User: The target is a bacterial NIPSNAP domain-containing protein.

Target sequence: MAFYELRKYKIRRGKMNDWLKLMEGEIIPFQVSRGMVITASFRGENDDSVYIWMRRFNSEKERERLYKAVYEHPQWVNEIAPRVGKLIHREKIEVQRVIPTKKSTTQ

Starting nanobody, numbered sequentially along the chain: EVQLVESGGGLVQPGGSLTLSCAASGSISNVYIMAWYRQAPGKKRELVAEILGKKPLAYMDSVKGRFTISRDNAKNSVYLQMNSLRAEDTAVYYCAAFSSDFSAGNTAHWGQGTLVTVSS

The predicted pose of the binder on its target:
């Protein structure tokens, strides 16, 4: 059954623009190229530390496969991951798994 | 649930060395990144070093060249080799594990900490 990850990140002070450059220029295109479906990307309207994004998966098996394809890939391990920790507070990442309600415009 | 147990803290003189160890147990199959944080009295907890698989990702600027993070995947353990210790390194050191498979709440798991004191 399809589900979403709602992911909330806290961005290090002064790093939001650098984070968006990395996220939109490299992370999202890379994850999409490996088969991930990224359905939303938001920054805080009045809180420059808030970044929220969502991914959709058709099943837990698909999520596990795509996580392996992305997070074990040399491009992620060697090039992207070292820059992520410098821009976000990894210890403050929050993830919630959700499913669409019947009348949600996102299915 | 992931459980983390740190060891190896103690009293050491400036210029000395310590190795911190952290053993992970429980539901560790989804542990993605492991890290060391520290908290000095009156200060916020801060990242010291983090590692993804066998690859160190980041070091705090003040510890680069002195501290080395490593991971033994067979033992599900992460280590912090601390050399050329300074008084400013005095803190409680915390092991952290970040899981990739999380249904709600915070992805971080913490140990109880181990005290490192650098004093002449």
């Amino acid at each position: 059954m399809a589900f979403y990850e709602l992911r909330k990140y806290k961005i290090r002070r002064g790093k939001m623009n650098d984070w968006l450059k990395l996220m939109e220029g490299e992370i999202i295109p890379f994850q999409v190229s490996r088969g991930m479906v990224i359905t939303a990307s938001f920054r805080g309207e009045n809180d420059d530390s808030v970044y929220i994004w969502m991914r959709r998966f058709n099943s837990e098996k698909e999520r596990e496969r795509l996580y392996k394809a992305v997070y074990e890939h040399p491009q992620w391990v060697n090039e992207i991951a070292p820059r992520v920790g410098k821009l976000i507070h990894r210890e403050k990442i929050e993830v919630q798994r959700v499913i669409p309600t019947k009348k949600s415009t996102t299915q | 649930e992931v459980q983390l147990v740190e060891s190896g803290g103690g009293l050491v003189q400036p210029g000395g060395s310590l190795t911190l160890s952290c053993a992970a147990s429980g539901s560790i199959s989804n542990v993605y990144i492991m890290a060391w944080y520290r908290q000095a009295p009156g200060k916020k907890r801060e990242l010291v070093a983090e590692i993804l698989g066998k690859k160190p990702l980041a070091y705090m600027d003040s510890v680069k060249g002195r501290f080395t993070i490593s991971r033994d995947n067979a033992k599900n353990s992460v280590y912090l080799q601390m050399n050329s210790l300074r008084a400013e390194d005095t803190a409680v050191y915390y092991c952290a594990a970040f899981s990739s498979d999380f249904s709600a709440g915070n992805t971080a798991h913490w140990g109880q900490g181990t005290l490192v004191t650098v004093s002449s």

All structures and outcomes here are predictions, with no affinity measurements behind them. What does changing the binder's Ser103 to Met do?

Expert: The design ranks about the same, so the start remains the running best. Ser103 in CDR3 makes a backbone-to-backbone hydrogen bond with target Arg97, whereas Met only grazes target Val95. That bond appears dispensable.

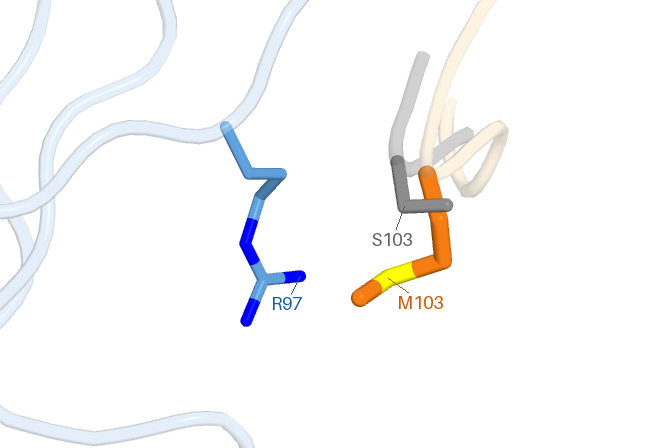
Ser103 to Met near target Arg97, with the old side chain gray, the new one orange and the target's residues blue. In every panel, a dashed line is a polar contact in that particular model; the discussion ignores those that don't recur across predictions.

User: What about Ala58 to Asn with Gly105 to Lys?

Expert: The modelled interaction gets stronger, and both edits are kept. In CDR2, Ala58 has no stable contact, while Asn hydrogen-bonds to the backbone of target Pro82 and rests against Pro82 and Lys86. Lys105 gives up glycine's backbone bond to target Val95, but its CDR3 neighbors step in: Ala104 bonds to Val95, Phe102 leans on it, and Thr107 bonds to the backbone of target Ile93. Either edit could account for the gain.

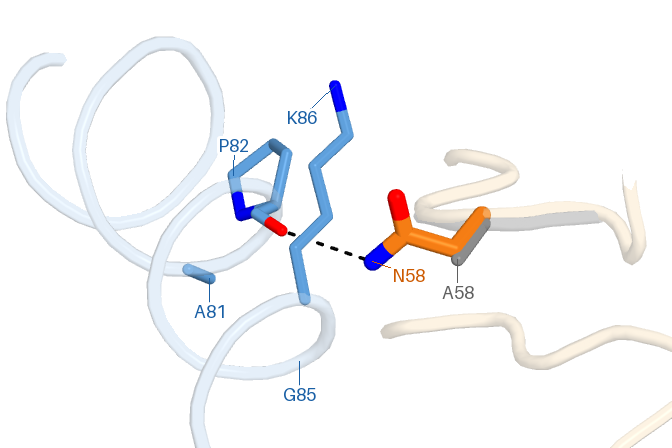
Ala58 to Asn beside target Ala81, Pro82, Gly85 and Lys86.

User: And Tyr32 to Phe with Glu50 to Arg?

Expert: This scores far below the running best, with no reliable pose. Phe lacks the hydroxyl of CDR1's Tyr32, which hydrogen-bonds to target Trp76. Arg50 puts a like charge where CDR2's Glu50 forms a salt bridge with target Arg90. Repulsion is plausible, though either edit may contribute.

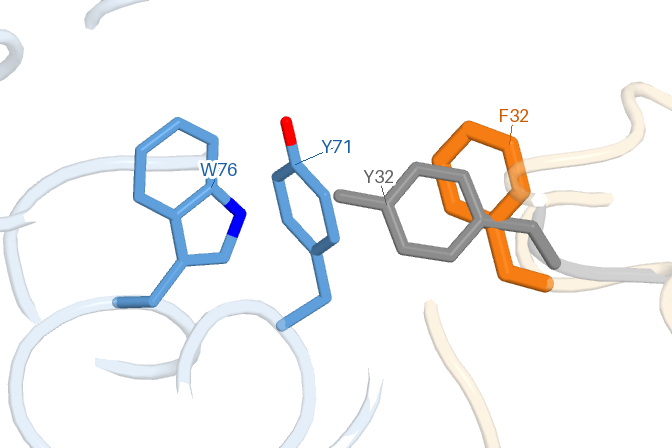
Tyr32 to Phe, laid onto the earlier pose, near target Tyr71 and Trp76.

User: How about Phe98 to Glu with Thr107 to Phe?

Expert: The pair ranks worse. Phe98 in CDR3 lies against target Arg90 and Glu91, and Glu holds neither, perhaps repelled by Glu91. Phe107 trades the bond to target Ile93 for a faint touch, and binder Tyr32 and Ala104 lose their hydrogen bonds. This design alone cannot separate the two edits.

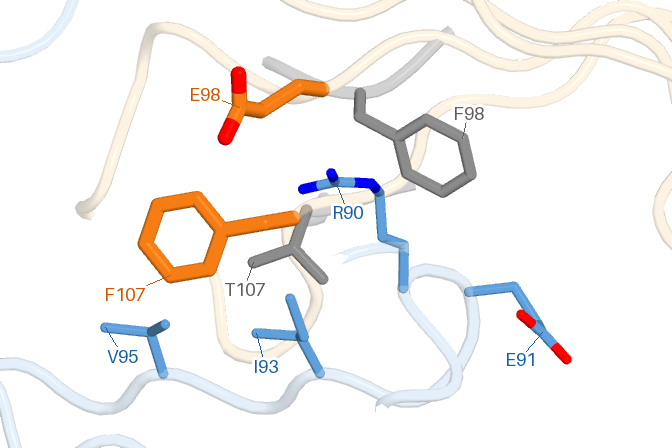
Phe98 to Glu and Thr107 to Phe with target Arg90, Glu91, Ile93 and Val95.

User: What does Phe102 to Lys do?

Expert: It ranks far better and becomes the running best. Phe102 sits against target Arg7 and Val95, while Lys reaches target Glu60, whose negative charge probably suits it. In CDR1, Val31 gains contact with Tyr67, Lys68 and Tyr71 on a target helix. These gains seem to outweigh binder Tyr32 losing target Tyr71 and Trp76, and Ala104 losing its backbone bond.

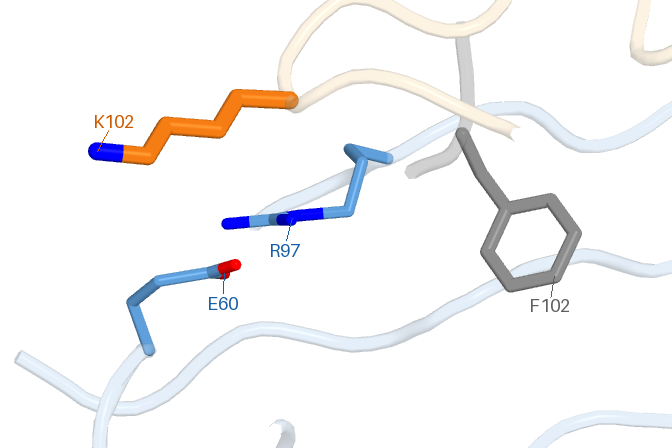
Phe102 to Lys near target Glu60 and Arg97, with the old binder laid onto the new pose.

User: And Val31 to Ala?

Expert: The modelled interaction gets weaker. Valine's branched side chain nestles among target Tyr67, Lys68, Tyr71 and Glu72, and alanine appears too short to hold any of them. Binder Tyr32 also slips off Tyr67.

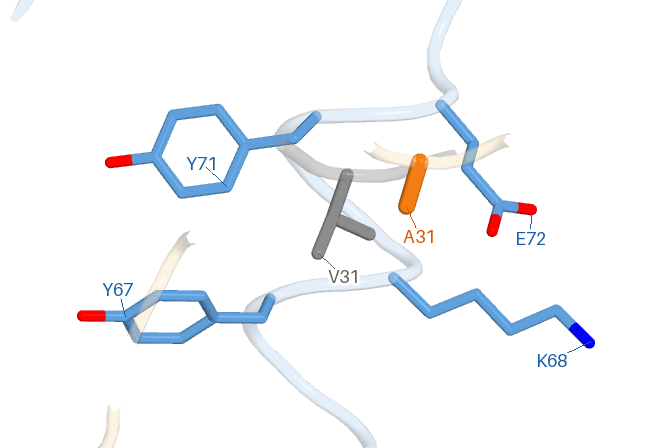
Val31 to Ala with target Tyr67, Lys68, Tyr71 and Glu72.

User: What happens with Leu52 to Val and Phe98 to Leu?

Expert: The design ranks far worse. In CDR2, Val52 hardly reaches target Val77, which leucine rests on. Leu98 keeps target Arg90 but drops Glu91. Binder Val31 loses most of its helix contacts, although Lys55 picks up target Asn78. Both edits stay hydrophobic, so size or shape probably matters at one or both sites.

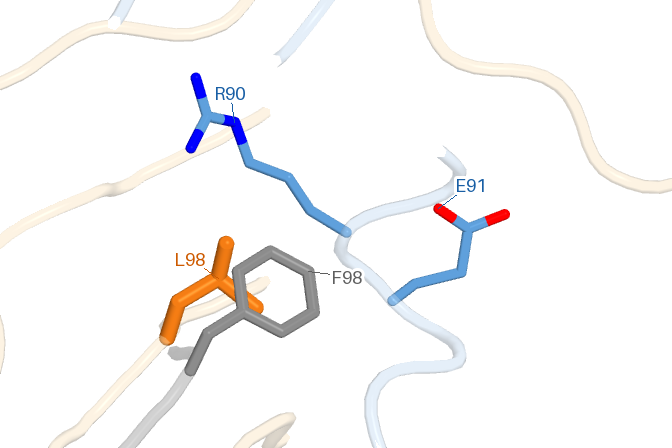
Phe98 to Leu beside target Arg90 and Glu91.

User: What about Leu57 to Ser?

Expert: It scores far below the running best. Leu57 in CDR2 covers target Ala81 and Pro82. Ser keeps Pro82 and bonds through its backbone to target Lys86, but the pose shifts and binder Val31 largely leaves its helix. New contacts by binder Tyr32 and Leu52 do not compensate, suggesting that leucine's nonpolar bulk helps seat the nanobody.

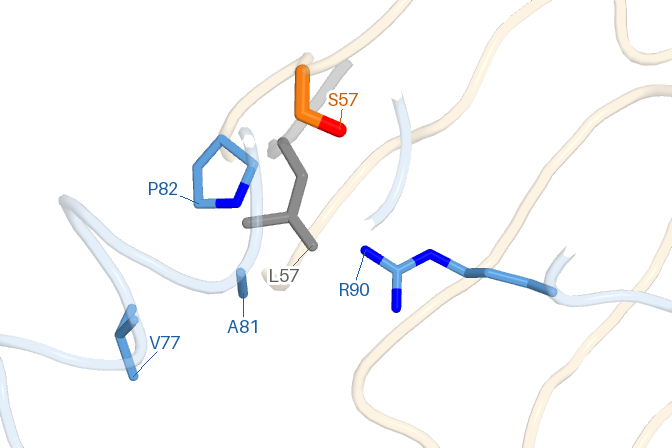
Leu57 to Ser with target Val77, Ala81, Pro82 and Arg90.

User: And Glu50 to Leu with Lys105 to Leu?

Expert: The modelled interaction gets much weaker, and the binder cannot be placed with confidence. Lys105 only brushes target Glu94 and Val95, so losing Glu50's salt bridge to target Arg90 is the likelier cause, though it is not isolated.

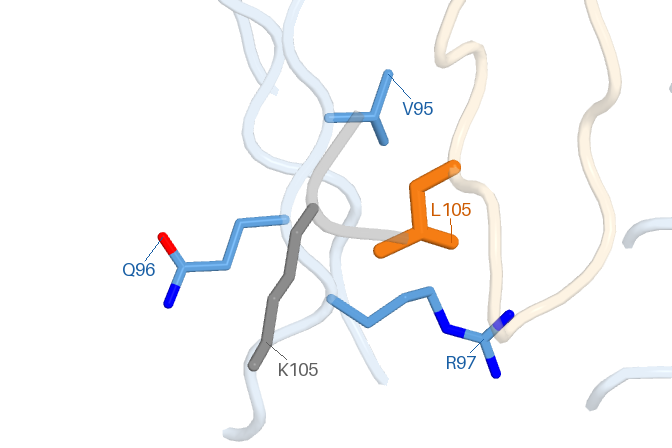
Lys105 to Leu, laid onto the earlier pose, near target Val95, Gln96 and Arg97.

User: How does Tyr32 to Asp with Ala104 to Gly fare?

Expert: It ranks worse. Asp32 loses the ring's contact with target Tyr67, and binder Val31 lets go of Tyr67 and Lys68. Gly104, like alanine, only skims target Val95 and Gln96. The new charge may unsettle CDR1, or glycine may loosen CDR3.

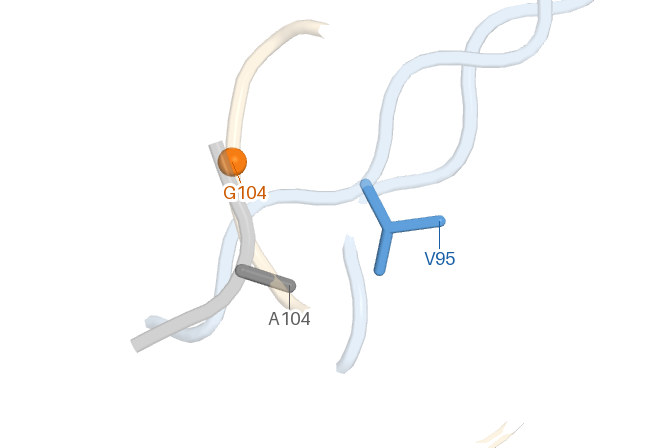
Ala104 to Gly beside target Val95.

User: What does Leu52 to Glu do?

Expert: It is predicted to be very harmful. Firm contact with target Val77 gives way to glancing ones with Tyr71, Trp76, Val77 and Ala81, a largely nonpolar patch that probably suits a carboxylate poorly. Binder Lys55 gains a hydrogen bond to target Asn78, but Val31 loses most of its hold.

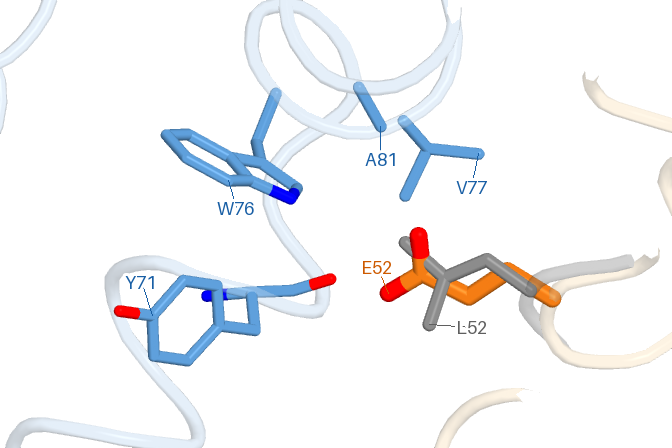
Leu52 to Glu among target Tyr71, Trp76, Val77 and Ala81.

User: And Tyr32 to Val?

Expert: This is predicted to be harmless, ranking about level, and is not kept. Contact with target Tyr67 goes, while binder Thr107 gains a backbone bond with target Ile93. The ring seems optional here, so its loss alone is unlikely to explain the design containing Asp32.

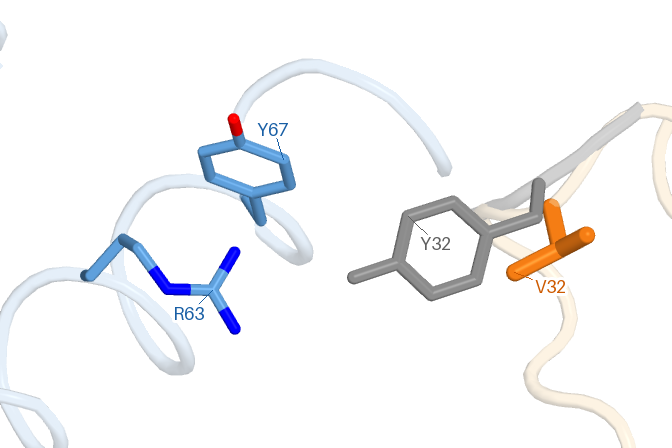
Tyr32 to Val near target Arg63 and Tyr67.

User: What about Leu52 to Trp with Asn58 to Tyr?

Expert: Together they rank far worse. Trp52 exchanges target Val77 for Tyr71 and Trp76, bonding to Tyr71's backbone, while Tyr58 loses asparagine's grip on target Pro82 and Lys86. Binder Lys55 and Ser100 gain contacts, but Val31 again sheds most of its own. Either large ring may be a poor fit.

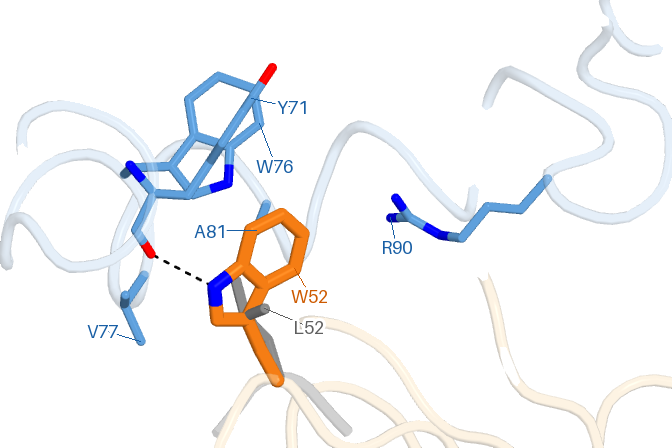
Leu52 to Trp with target Tyr71, Trp76, Val77, Ala81 and Arg90.

User: And Asn30 to Ser?

Expert: The ranking is essentially unchanged, and the running best stands. Asn30 in CDR1 just reaches target Glu72, and Ser hydrogen-bonds to it. Such a bond may add little when water can make it equally well.

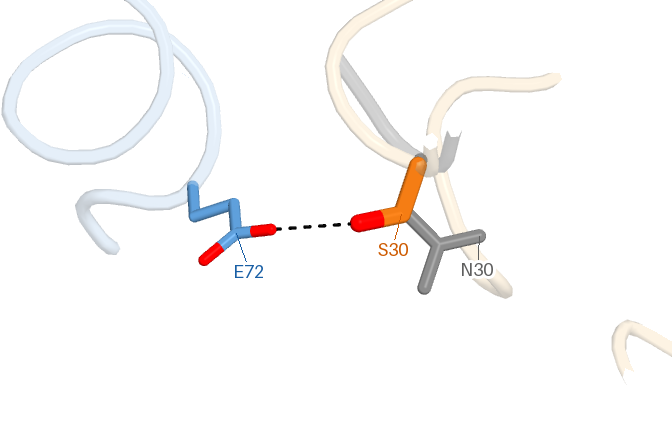
Asn30 to Ser beside target Glu72.

User: What happens with Glu50 to Arg and Lys102 to Gly?

Expert: The design scores far below the running best and has no dependable pose. The edits remove both the acid paired with target Arg90 and the lysine against target Glu60. Every design replacing Glu50 loses its pose, which points to that salt bridge, although each carries a second edit.

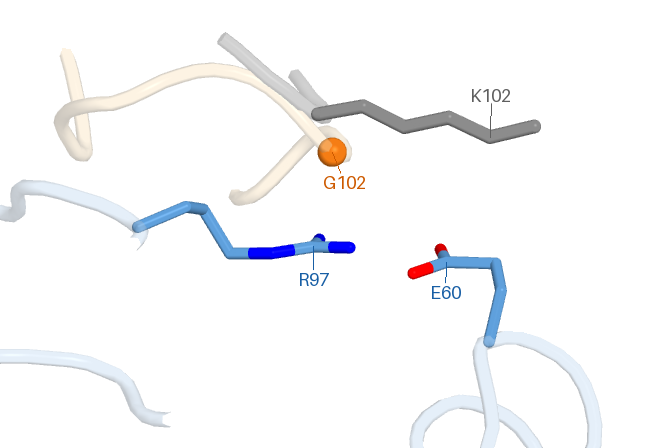
Lys102 to Gly, laid onto the earlier pose, near target Glu60 and Arg97.

User: What does Thr107 to Phe do alone?

Expert: The modelled interaction gets stronger, making this the running best. Thr107 contacts target Val95, whereas the ring spans Ile93 and Val95, a likely hydrophobic match. Elsewhere in CDR3, Ser100 gains a hydrogen bond to target Tyr67, Asp101 a salt bridge with target Arg63, and Lys102 contact with target Arg97. This casts suspicion on Glu98 in the earlier pairing, though that design also lacks Lys102.

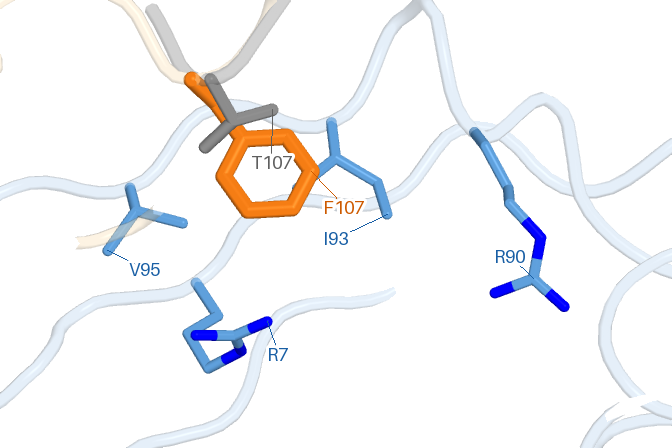
Thr107 to Phe with target Arg7, Arg90, Ile93 and Val95.

User: And Ser100 to Leu?

Expert: It ranks worse. Leucine cannot keep the hydrogen bond to target Tyr67 and lies against target Glu5, Val95 and Arg97 instead. Binder Tyr32 gains target Tyr71 and Glu72, but Val31 loses most of its contacts, suggesting that the added bulk disturbs CDR1's fit.

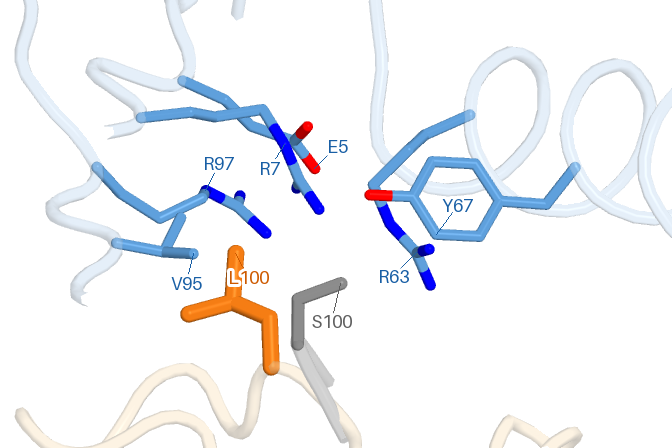
Ser100 to Leu among target Glu5, Arg7, Arg63, Tyr67, Val95 and Arg97.

User: Which design is best overall?

Expert: It carries Ala58 to Asn, Phe102 to Lys, Gly105 to Lys and Thr107 to Phe. It ranks far better than the start, with a confidently predicted interface.

Its sequence: EVQLVESGGGLVQPGGSLTLSCAASGSISNVYIMAWYRQAPGKKRELVAEILGKKPLNYMDSVKGRFTISRDNAKNSVYLQMNSLRAEDTAVYYCAAFSSDKSAKNFAHWGQGTLVTVSS

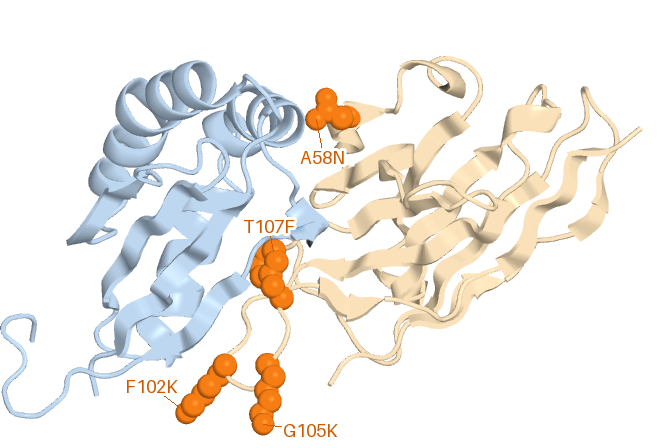
The final complex, with the target pale blue, the binder pale orange and side chains differing from the start as orange spheres.

User: What does this target want from a binder?

Expert: The predictions favor an acid at binder position 50 facing target Arg90, and Phe98 against Arg90 and Glu91, both inferred from paired edits. Binder Ile33, Tyr37 and Trp110 also meet that target pair but are untested.

Along the target's helices, they favor medium-sized nonpolar side chains at binder Val31, Leu52 and Leu57, with Asn58 offering a hydrogen bond. In CDR3, they favor a small polar Ser100, a positive Lys102 near target Glu60, and an aromatic Phe107 over target Ile93 and Val95. Binder positions 30, 32 and 103 tolerate the single edits tried.

The predictions argue against replacing Glu50, shrinking the nonpolar anchors, putting an acid at 52 or adding bulk at 100. They also disfavor new contacts that come at the cost of Val31's seat on the target helix.